The target was a bacterial (2Fe-2S)-binding protein, possibly a single domain of it: MPLLDVEGFGTIDADDGTRLVNAVRATGADIGHRCGGQAKCTTCRVTFSEGEPGPMTRAEYDKLAQTNALGDYRLACQIRVDRPMTVTPLMLAEEMGWDNPGPEPAADVEPEAQWHEREALASEE

The starting binder was a 114-residue nanobody: QVQLVETGGGLVQPGGSLRLSCTASGFDIKYNYLTWYRQAPGKQRELVAVIDEDGSFTNYTDSVRGRFTISRDNTKNMVYLQMNSLKPEDTAVYYCNVMHRKSWGQGTQVTVSS

Computed backbone of the complex, before any changes:
Amino acid sequence: MPLLDVEGFGTIDADDGTRLVNAVRATGADIGHRCGGQAKCTTCRVTFSEGEPGPMTRAEYDKLAQTNALGDYRLACQIRVDRPMTVTPLMLAEEMGWDNPGPEPAADVEPEAQWHEREALASEE
Amino acid sequence: QVQLVETGGGLVQPGGSLRLSCTASGFDIKYNYLTWYRQAPGKQRELVAVIDEDGSFTNYTDSVRGRFTISRDNTKNMVYLQMNSLKPEDTAVYYCNVMHRKSWGQGTQVTVSS
Repeated sequence: MPLLDVEGFGTIDADDGTRLVNAVRATGADIGHRCGGQAKCTTCRVTFSEGEPGPMTRAEYDKLAQTNALGDYRLACQIRVDRPMTVTPLMLAEEMGWDNPGPEPAADVEPEAQWHEREALASEE
Repeated sequence: QVQLVETGGGLVQPGGSLRLSCTASGFDIKYNYLTWYRQAPGKQRELVAVIDEDGSFTNYTDSVRGRFTISRDNTKNMVYLQMNSLKPEDTAVYYCNVMHRKSWGQGTQVTVSS
């Protein structure tokens, strides 16, 4: 079981392949997921200090490119915990002033749980 | 190139008003949370205001709440900060940015002095 450390919220043992946004929520962090984990909003922003995966889903890549955020943060709703990871959530509902972080994300990555090298995603645009 | 350029700063007396503008180029702001930050001499840059993609959500640091208003015009690719009831403590360089973007523009100087 890969170890997930969430800065400010502690550490959990995550089942291999657990959706990162849900593993972060399991620590008690009120990380944003305002679109319900569809890669439509960017409120599930995290930065990695350890374990950042290279590949991205098409949805993550396109959203980060659209918002000019490639290289600035990742979308936790588009990442599975498959290795030891240390992350910092960037948008917490209390700090943002939201009443709640959003609709509960599904257990599996949506809209499409397929990961590609960033170079391949970049060249198709 | 992605660029955000701040304008509208100046010298104003306490109790006065200023409107800051931020012009974005190289991308459409309609996909982004936008922020104003400020940095006074010798201090760290601090968040002042945030606005979501369509302006339905805004929030402010406590020291400016009720005096400053962030707004956006996605058709002009601009974001604004209306600053009313200005105080000497508001003196700073003001920066606009896409939230969590690591690069900063030059900012615009606001000086509140009698």

The site combined a helical stretch around target Gln66 and Thr67, a strand bearing Arg45, and a hydrophobic patch formed by Leu90, Met91, Met96 and Trp98. The binder's CDR1 lay against the helical stretch and the patch, CDR2 sat near Met96, and CDR3 reached Arg45. Residues are numbered sequentially along each chain, not by an antibody scheme.

All structures and binding effects described here were computed, not measured. Each variant was built on and compared with the reference, meaning the best design up to that point.

## Variant 1: Phe57Glu

With Phe57Glu in CDR2, predicted binding improved over the starting design. The phenylalanine had rested against target Met96, Gly97 and Trp98. Glutamate instead formed a salt bridge with target Arg34 and a hydrogen bond to Trp98, suggesting that this edge of the patch suited an acid better than a ring. Binder Val50 and Asn59 also settled against target Met96, and Asn59 gained a hydrogen bond to the backbone of target Glu95. This variant became the reference.

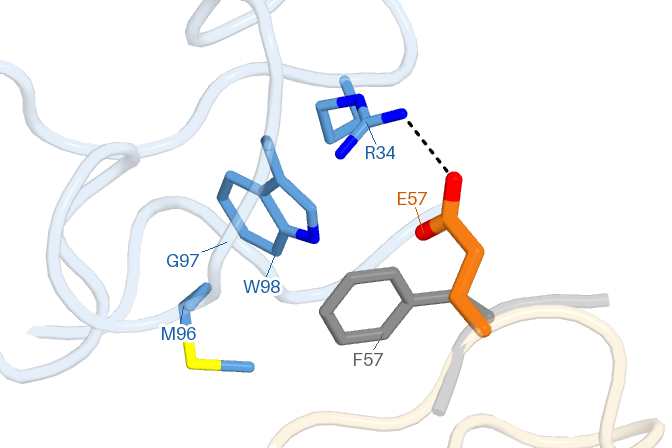
Phe57Glu beside target Arg34, Met96, Gly97 and Trp98, with the old side chain gray, the new one orange and target residues blue. These views use one predicted model apiece and draw its polar contacts as dashes; the description keeps to bonds found in a majority of the models.

## Variant 2: His100Tyr

The His100Tyr replacement in CDR3 hurt predicted binding badly. Histidine had hydrogen-bonded to target Arg45 while nestling among Tyr73, Leu90 and Met91. The variant could not be placed reliably on the target, so its contacts were unknown, but the larger ring may not have fitted.

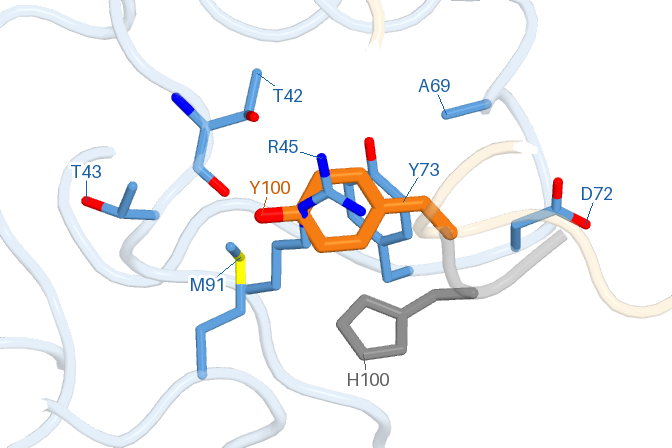
His100Tyr, overlaid on the reference pose, near target Arg45, Tyr73 and Met91.

## Variant 3: Met99Ile and Arg101Lys

Modelled binding with Met99Ile and Arg101Lys, both in CDR3, worsened sharply. Met99 had lain against target Met91 and Met96, with its backbone hydrogen-bonded to Arg45, whereas Arg101 only grazed target Asp72. No dependable complex emerged. Branched isoleucine might have fitted less well than flexible methionine, but the two replacements could not be separated.

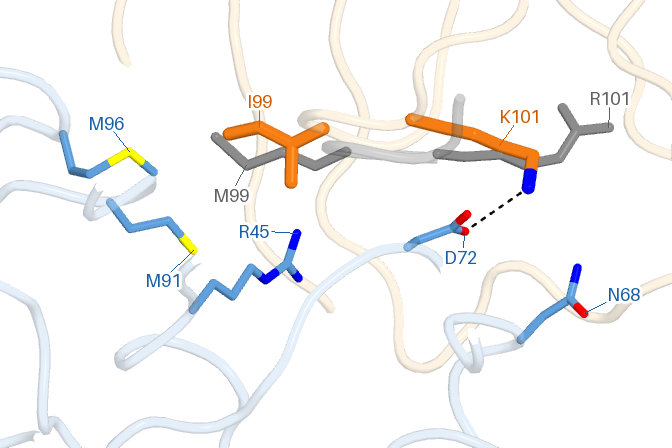
Met99Ile and Arg101Lys with target Arg45, Asp72, Met91 and Met96.

## Variant 4: Asn32Tyr and Asn59Asp

Asn32Tyr in CDR1 with Asn59Asp in CDR2 was predicted to leave the binder far less able to bind. Both asparagines had hydrogen-bonded to the target backbone, Asn32 at Thr67 and Asn59 at Glu95 and Met96. Tyrosine is much bulkier and aspartate lacks the amide's hydrogen-bond donor, so either could explain why the binding mode became uncertain.

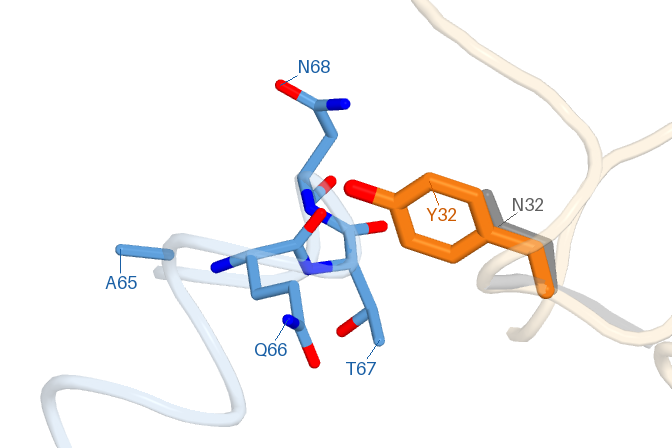
Asn32Tyr, overlaid on the reference pose, beside target Gln66, Thr67 and Asn68.

## Variant 5: Met99Phe

Met99Phe on its own brought a large loss of predicted affinity, and the model found no convincing arrangement for the complex. The methionine's backbone bond to target Arg45 did not in principle require a particular side chain. A rigid ring, however, probably could not adapt to target Met91 and Met96 as the slender original had.

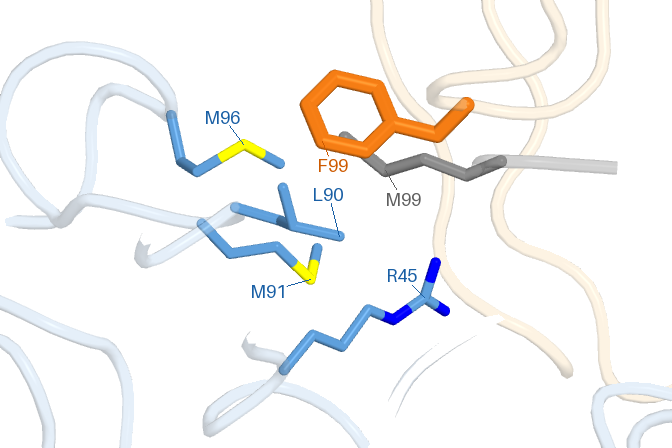
Met99Phe among target Arg45, Leu90, Met91 and Met96.

## Variant 6: His100Gln

For His100Gln, predicted binding deteriorated severely relative to the reference, and the pose was unresolved. Glutamine can form hydrogen bonds but offers no ring to target Tyr73, Leu90 and Met91. Taken with the tyrosine result, this suggested that the position needed both histidine's compact shape and a well-placed partner for target Arg45.

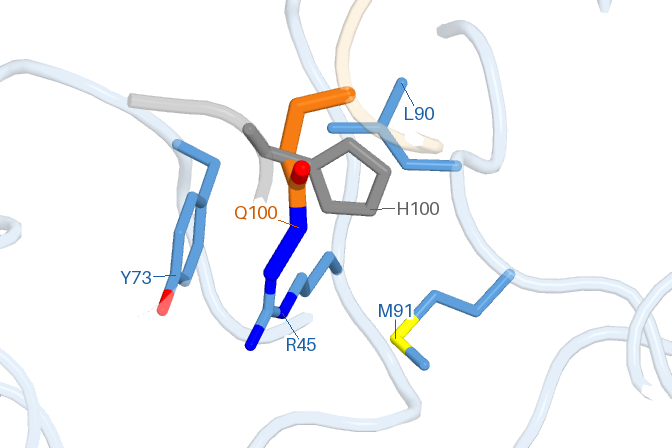
His100Gln with target Arg45, Tyr73, Leu90 and Met91.

## Variant 7: Lys102Ile

The Lys102Ile replacement in CDR3 was very damaging to computed binding. Lysine had lain against target Asp72, and the variant had no trustworthy pose. Although no salt bridge was modelled in the reference, a positive side chain plausibly suited this acidic neighbor better than a hydrocarbon did.

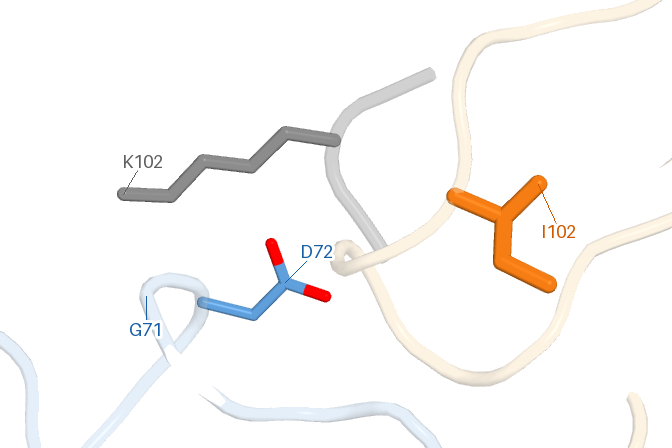
Lys102Ile, overlaid on the reference pose, beside target Gly71 and Asp72.

## Variant 8: Asn32Tyr and Glu57Gln

Predicted binding with Asn32Tyr and Glu57Gln fell steeply. The pair removed both the amide bonded to the backbone of target Thr67 and the charge that paired with target Arg34, and the placement became unreliable. Tyr32 had now appeared in two poor variants, but never alone, so its share remained uncertain.

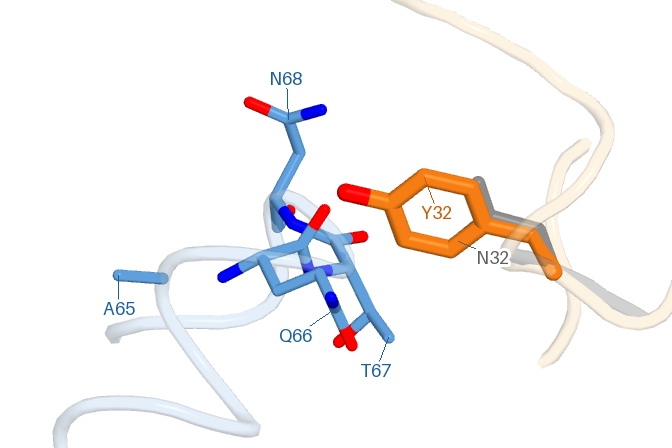
Asn32Tyr, superimposed on the reference pose, near target Ala65, Gln66, Thr67 and Asn68.

## Variant 9: Phe27Asn

Phe27Asn in CDR1 was expected to leave the binder about as able to bind as before. Phenylalanine had only brushed target Asn68, and asparagine made similarly faint contact with Gln66 and Asn68. Binder Asp28 and Arg101 gained hydrogen bonds to target Asn68, and Arg101 formed a salt bridge with Asp72, yet these brought no clear net benefit. The reference was kept.

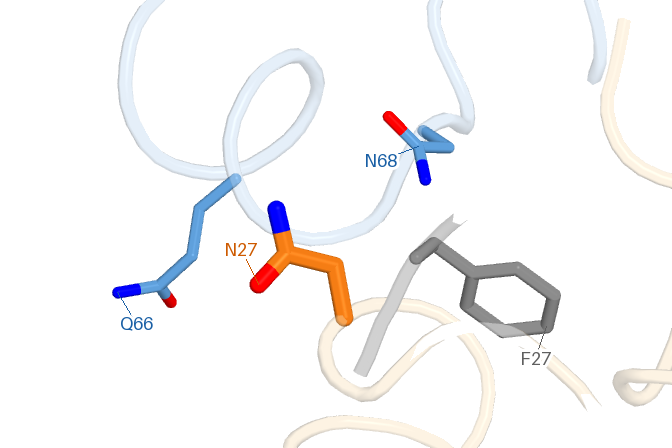
Phe27Asn beside target Gln66 and Asn68.

## Variant 10: Lys102Leu

Lys102Leu produced a large drop in predicted affinity and left the binder's position in doubt. Leucine branches farther from the backbone than isoleucine, yet fared similarly. This pointed toward the loss of lysine's charge or reach beside target Asp72 as the shared cause.

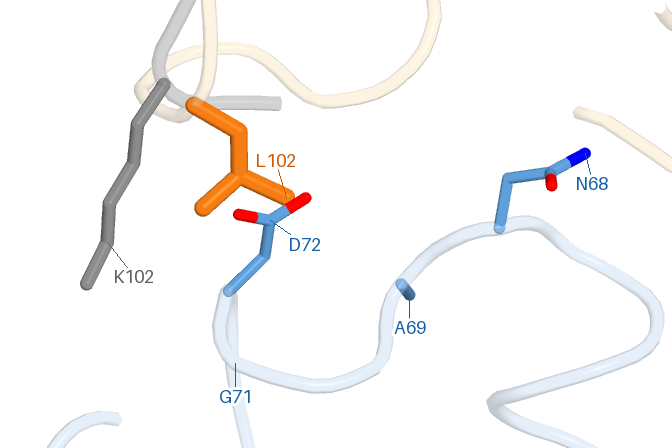
Lys102Leu, overlaid on the reference pose, near target Asn68, Gly71 and Asp72.

## Variant 11: Phe27His

With Phe27His, predicted binding improved on the reference. Where phenylalanine had hardly met the target, histidine hydrogen-bonded to the backbone of Gln66 and lay against Thr67 and Asn68. A polar ring apparently supplied a geometry that neither phenylalanine nor asparagine could.

The gain came despite some losses. Binder Asn32 and His100 fitted less closely against target Thr67 and Arg45, respectively, though both kept their hydrogen bonds, and Asn59 lost its bond to the backbone of target Met96. This variant, carrying His27 and Glu57, became the reference.

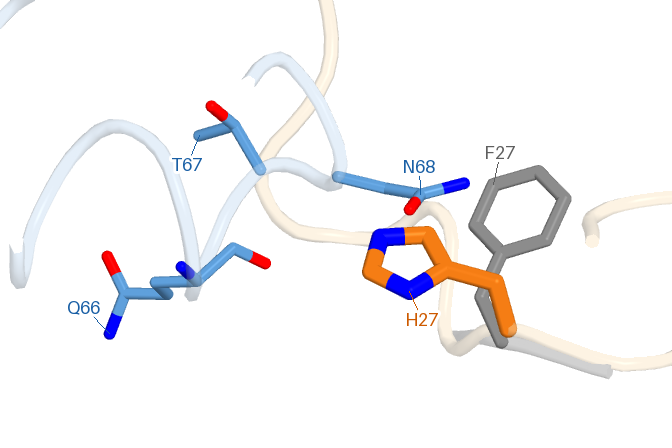
Phe27His with target Gln66, Thr67 and Asn68.

## Variant 12: Glu57Leu and Asn59Glu

Together, Glu57Leu and Asn59Glu hurt modelled binding greatly, and no credible pose was found. Leucine could not reproduce the bonds to target Arg34 and Trp98, while glutamate could not donate a hydrogen bond to the backbone of target Glu95. Moving the acid along CDR2 evidently did not compensate, though neither replacement was tested alone.

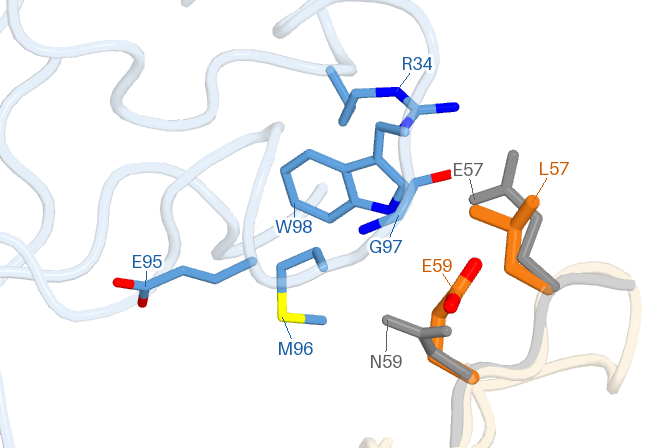
Glu57Leu and Asn59Glu, overlaid on the reference pose, with target Arg34, Glu95, Met96 and Trp98.

## Variant 13: Glu53Pro and Asp54Glu

Computed binding with Glu53Pro and Asp54Glu in CDR2 improved. Glu53 had only skimmed target Cys41, and Asp54, Pro53 and Glu54 all lacked a consistent target contact, so the contacts did not explain the gain. Proline may have stiffened the loop, but neither replacement could be credited separately. Both were carried into the new reference.

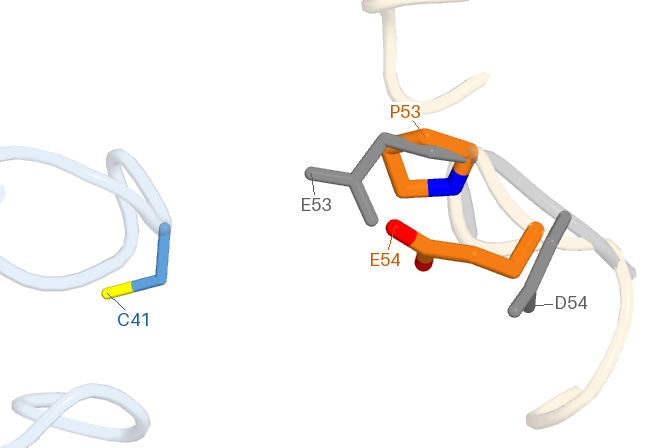
Glu53Pro and Asp54Glu with target Cys41.

## Variant 14: Tyr31Arg and Val50Met

Tyr31Arg in CDR1 with Val50Met in CDR2 was predicted to make the binder much less able to bind. Tyrosine had rested on target Gln66 and valine on target Met96, and the variant could not be positioned with any certainty. Losing the flat ring or crowding Met96 with a longer side chain could each have contributed.

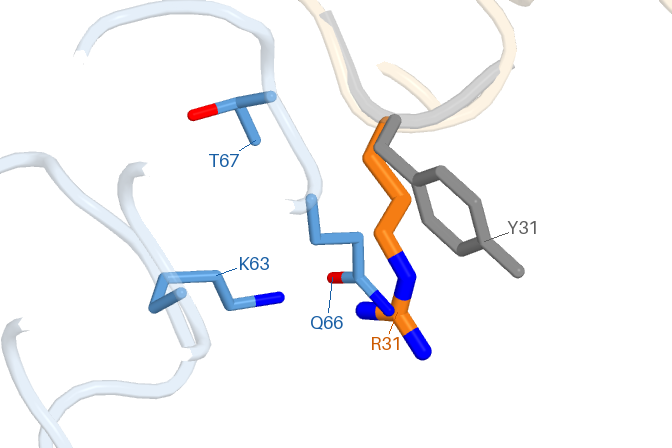
Tyr31Arg, overlaid on the reference pose, near target Lys63, Gln66 and Thr67.

## Variant 15: Tyr31Leu and Asn59Asp

Tyr31Leu with Asn59Asp gave a large loss of predicted affinity. Leucine kept the contact with target Gln66, but aspartate lost the backbone bond to target Glu95 and only brushed Glu95, Met96 and Gly97. Binder Val50 also left Met96, while framework Val2 gained contact with target Asn68. The contacts cast more suspicion on Asp59, an acid beside an acid, without clearing Leu31.

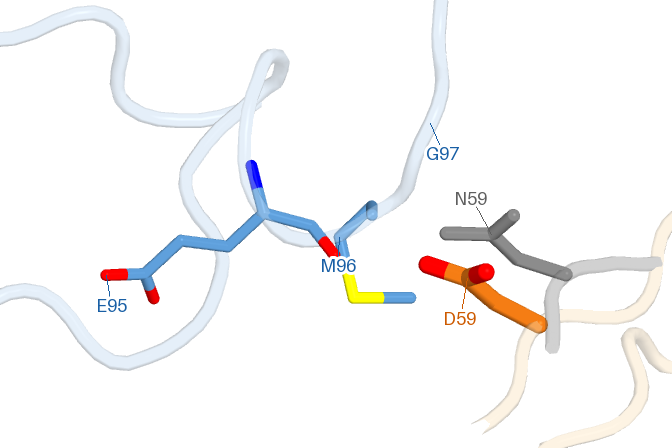
Asn59Asp beside target Glu95, Met96 and Gly97.

## Variant 16: Asn59Ser

For Asn59Ser alone, predicted binding deteriorated. Serine lost the hydrogen bond to the backbone of target Glu95 and scarcely reached Met96, and binder Val50 again lost its contact with Met96. Serine can donate a hydrogen bond but was probably too short to do so here.

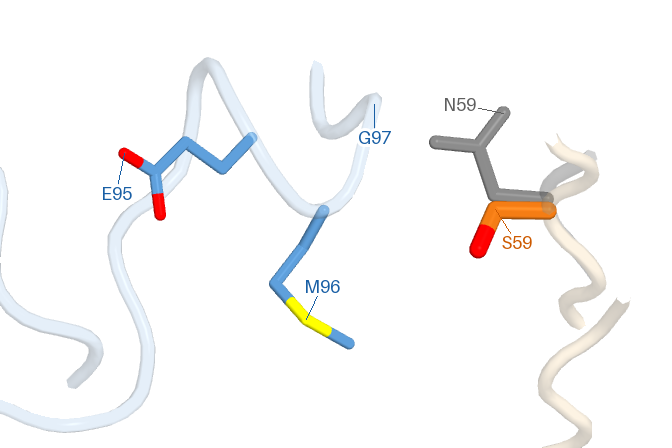
Asn59Ser with target Glu95, Met96 and Gly97.

## Variant 17: Asn59Tyr

The Asn59Tyr replacement hurt predicted binding severely. Despite its size, tyrosine made only glancing contact with target Glu95 and Met96 and lost the backbone bond. Binder Tyr33 came away from target Met96, although Met99 gained contact with target Met91. Across the replacements at position 59, the likeliest requirement was a neutral donor of asparagine's length.

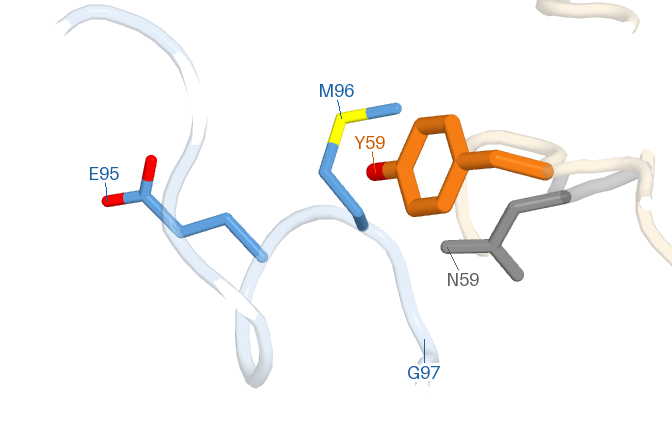
Asn59Tyr near target Glu95, Met96 and Gly97.

## The final design

The best design was variant 13, which carried Phe27His, Glu53Pro, Asp54Glu and Phe57Glu: QVQLVETGGGLVQPGGSLRLSCTASGHDIKYNYLTWYRQAPGKQRELVAVIDPEGSETNYTDSVRGRFTISRDNTKNMVYLQMNSLKPEDTAVYYCNVMHRKSWGQGTQVTVSS

Its predicted binding was far better than that of the starting design, and its interface was modelled with confidence.

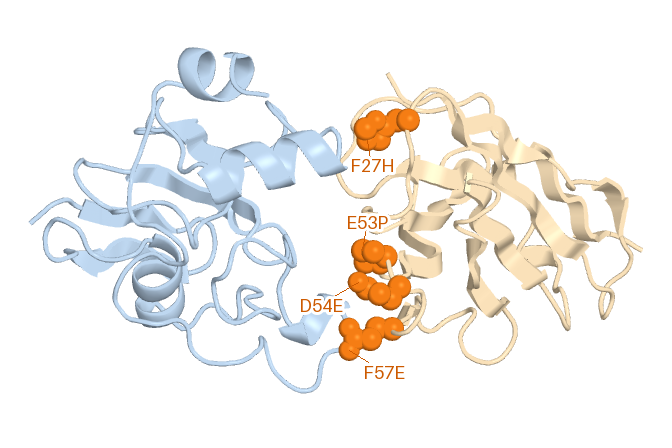
The whole final complex, with the target pale blue, the binder pale orange and the side chains that differ from the start shown as orange spheres.

## What this target wanted from a binder

The predictions favored a hydrophobic center surrounded by well-placed polar groups. At the center, binder Tyr33 covered target Thr43, Met91 and Met96, while Val50 and a flexible Met99 also met Met96. The Met99 backbone and His100 hydrogen-bonded to target Arg45, with the compact histidine ring set against target Tyr73, Leu90 and Met91.

Around the center, the models favored an acid at binder position 57 for target Arg34, and neutral hydrogen-bonding side chains for the exposed target backbone: His27 for Gln66, Asn32 for Thr67 and Asn59 for Glu95. Binder Tyr31 rested on target Gln66. The evidence for Tyr31, Asn32 and Val50 came only from paired replacements, and Tyr33 was never varied. Pro53 and Glu54 were favored as a pair, for reasons the contacts did not reveal.

The predictions argued against phenylalanine at 99, tyrosine or glutamine at 100, and a shorter or bulkier residue at 59, where acids also fared poorly in pairs. They likewise disfavored branched hydrophobic residues in place of Lys102, even though that lysine was not among the final design's main contacts.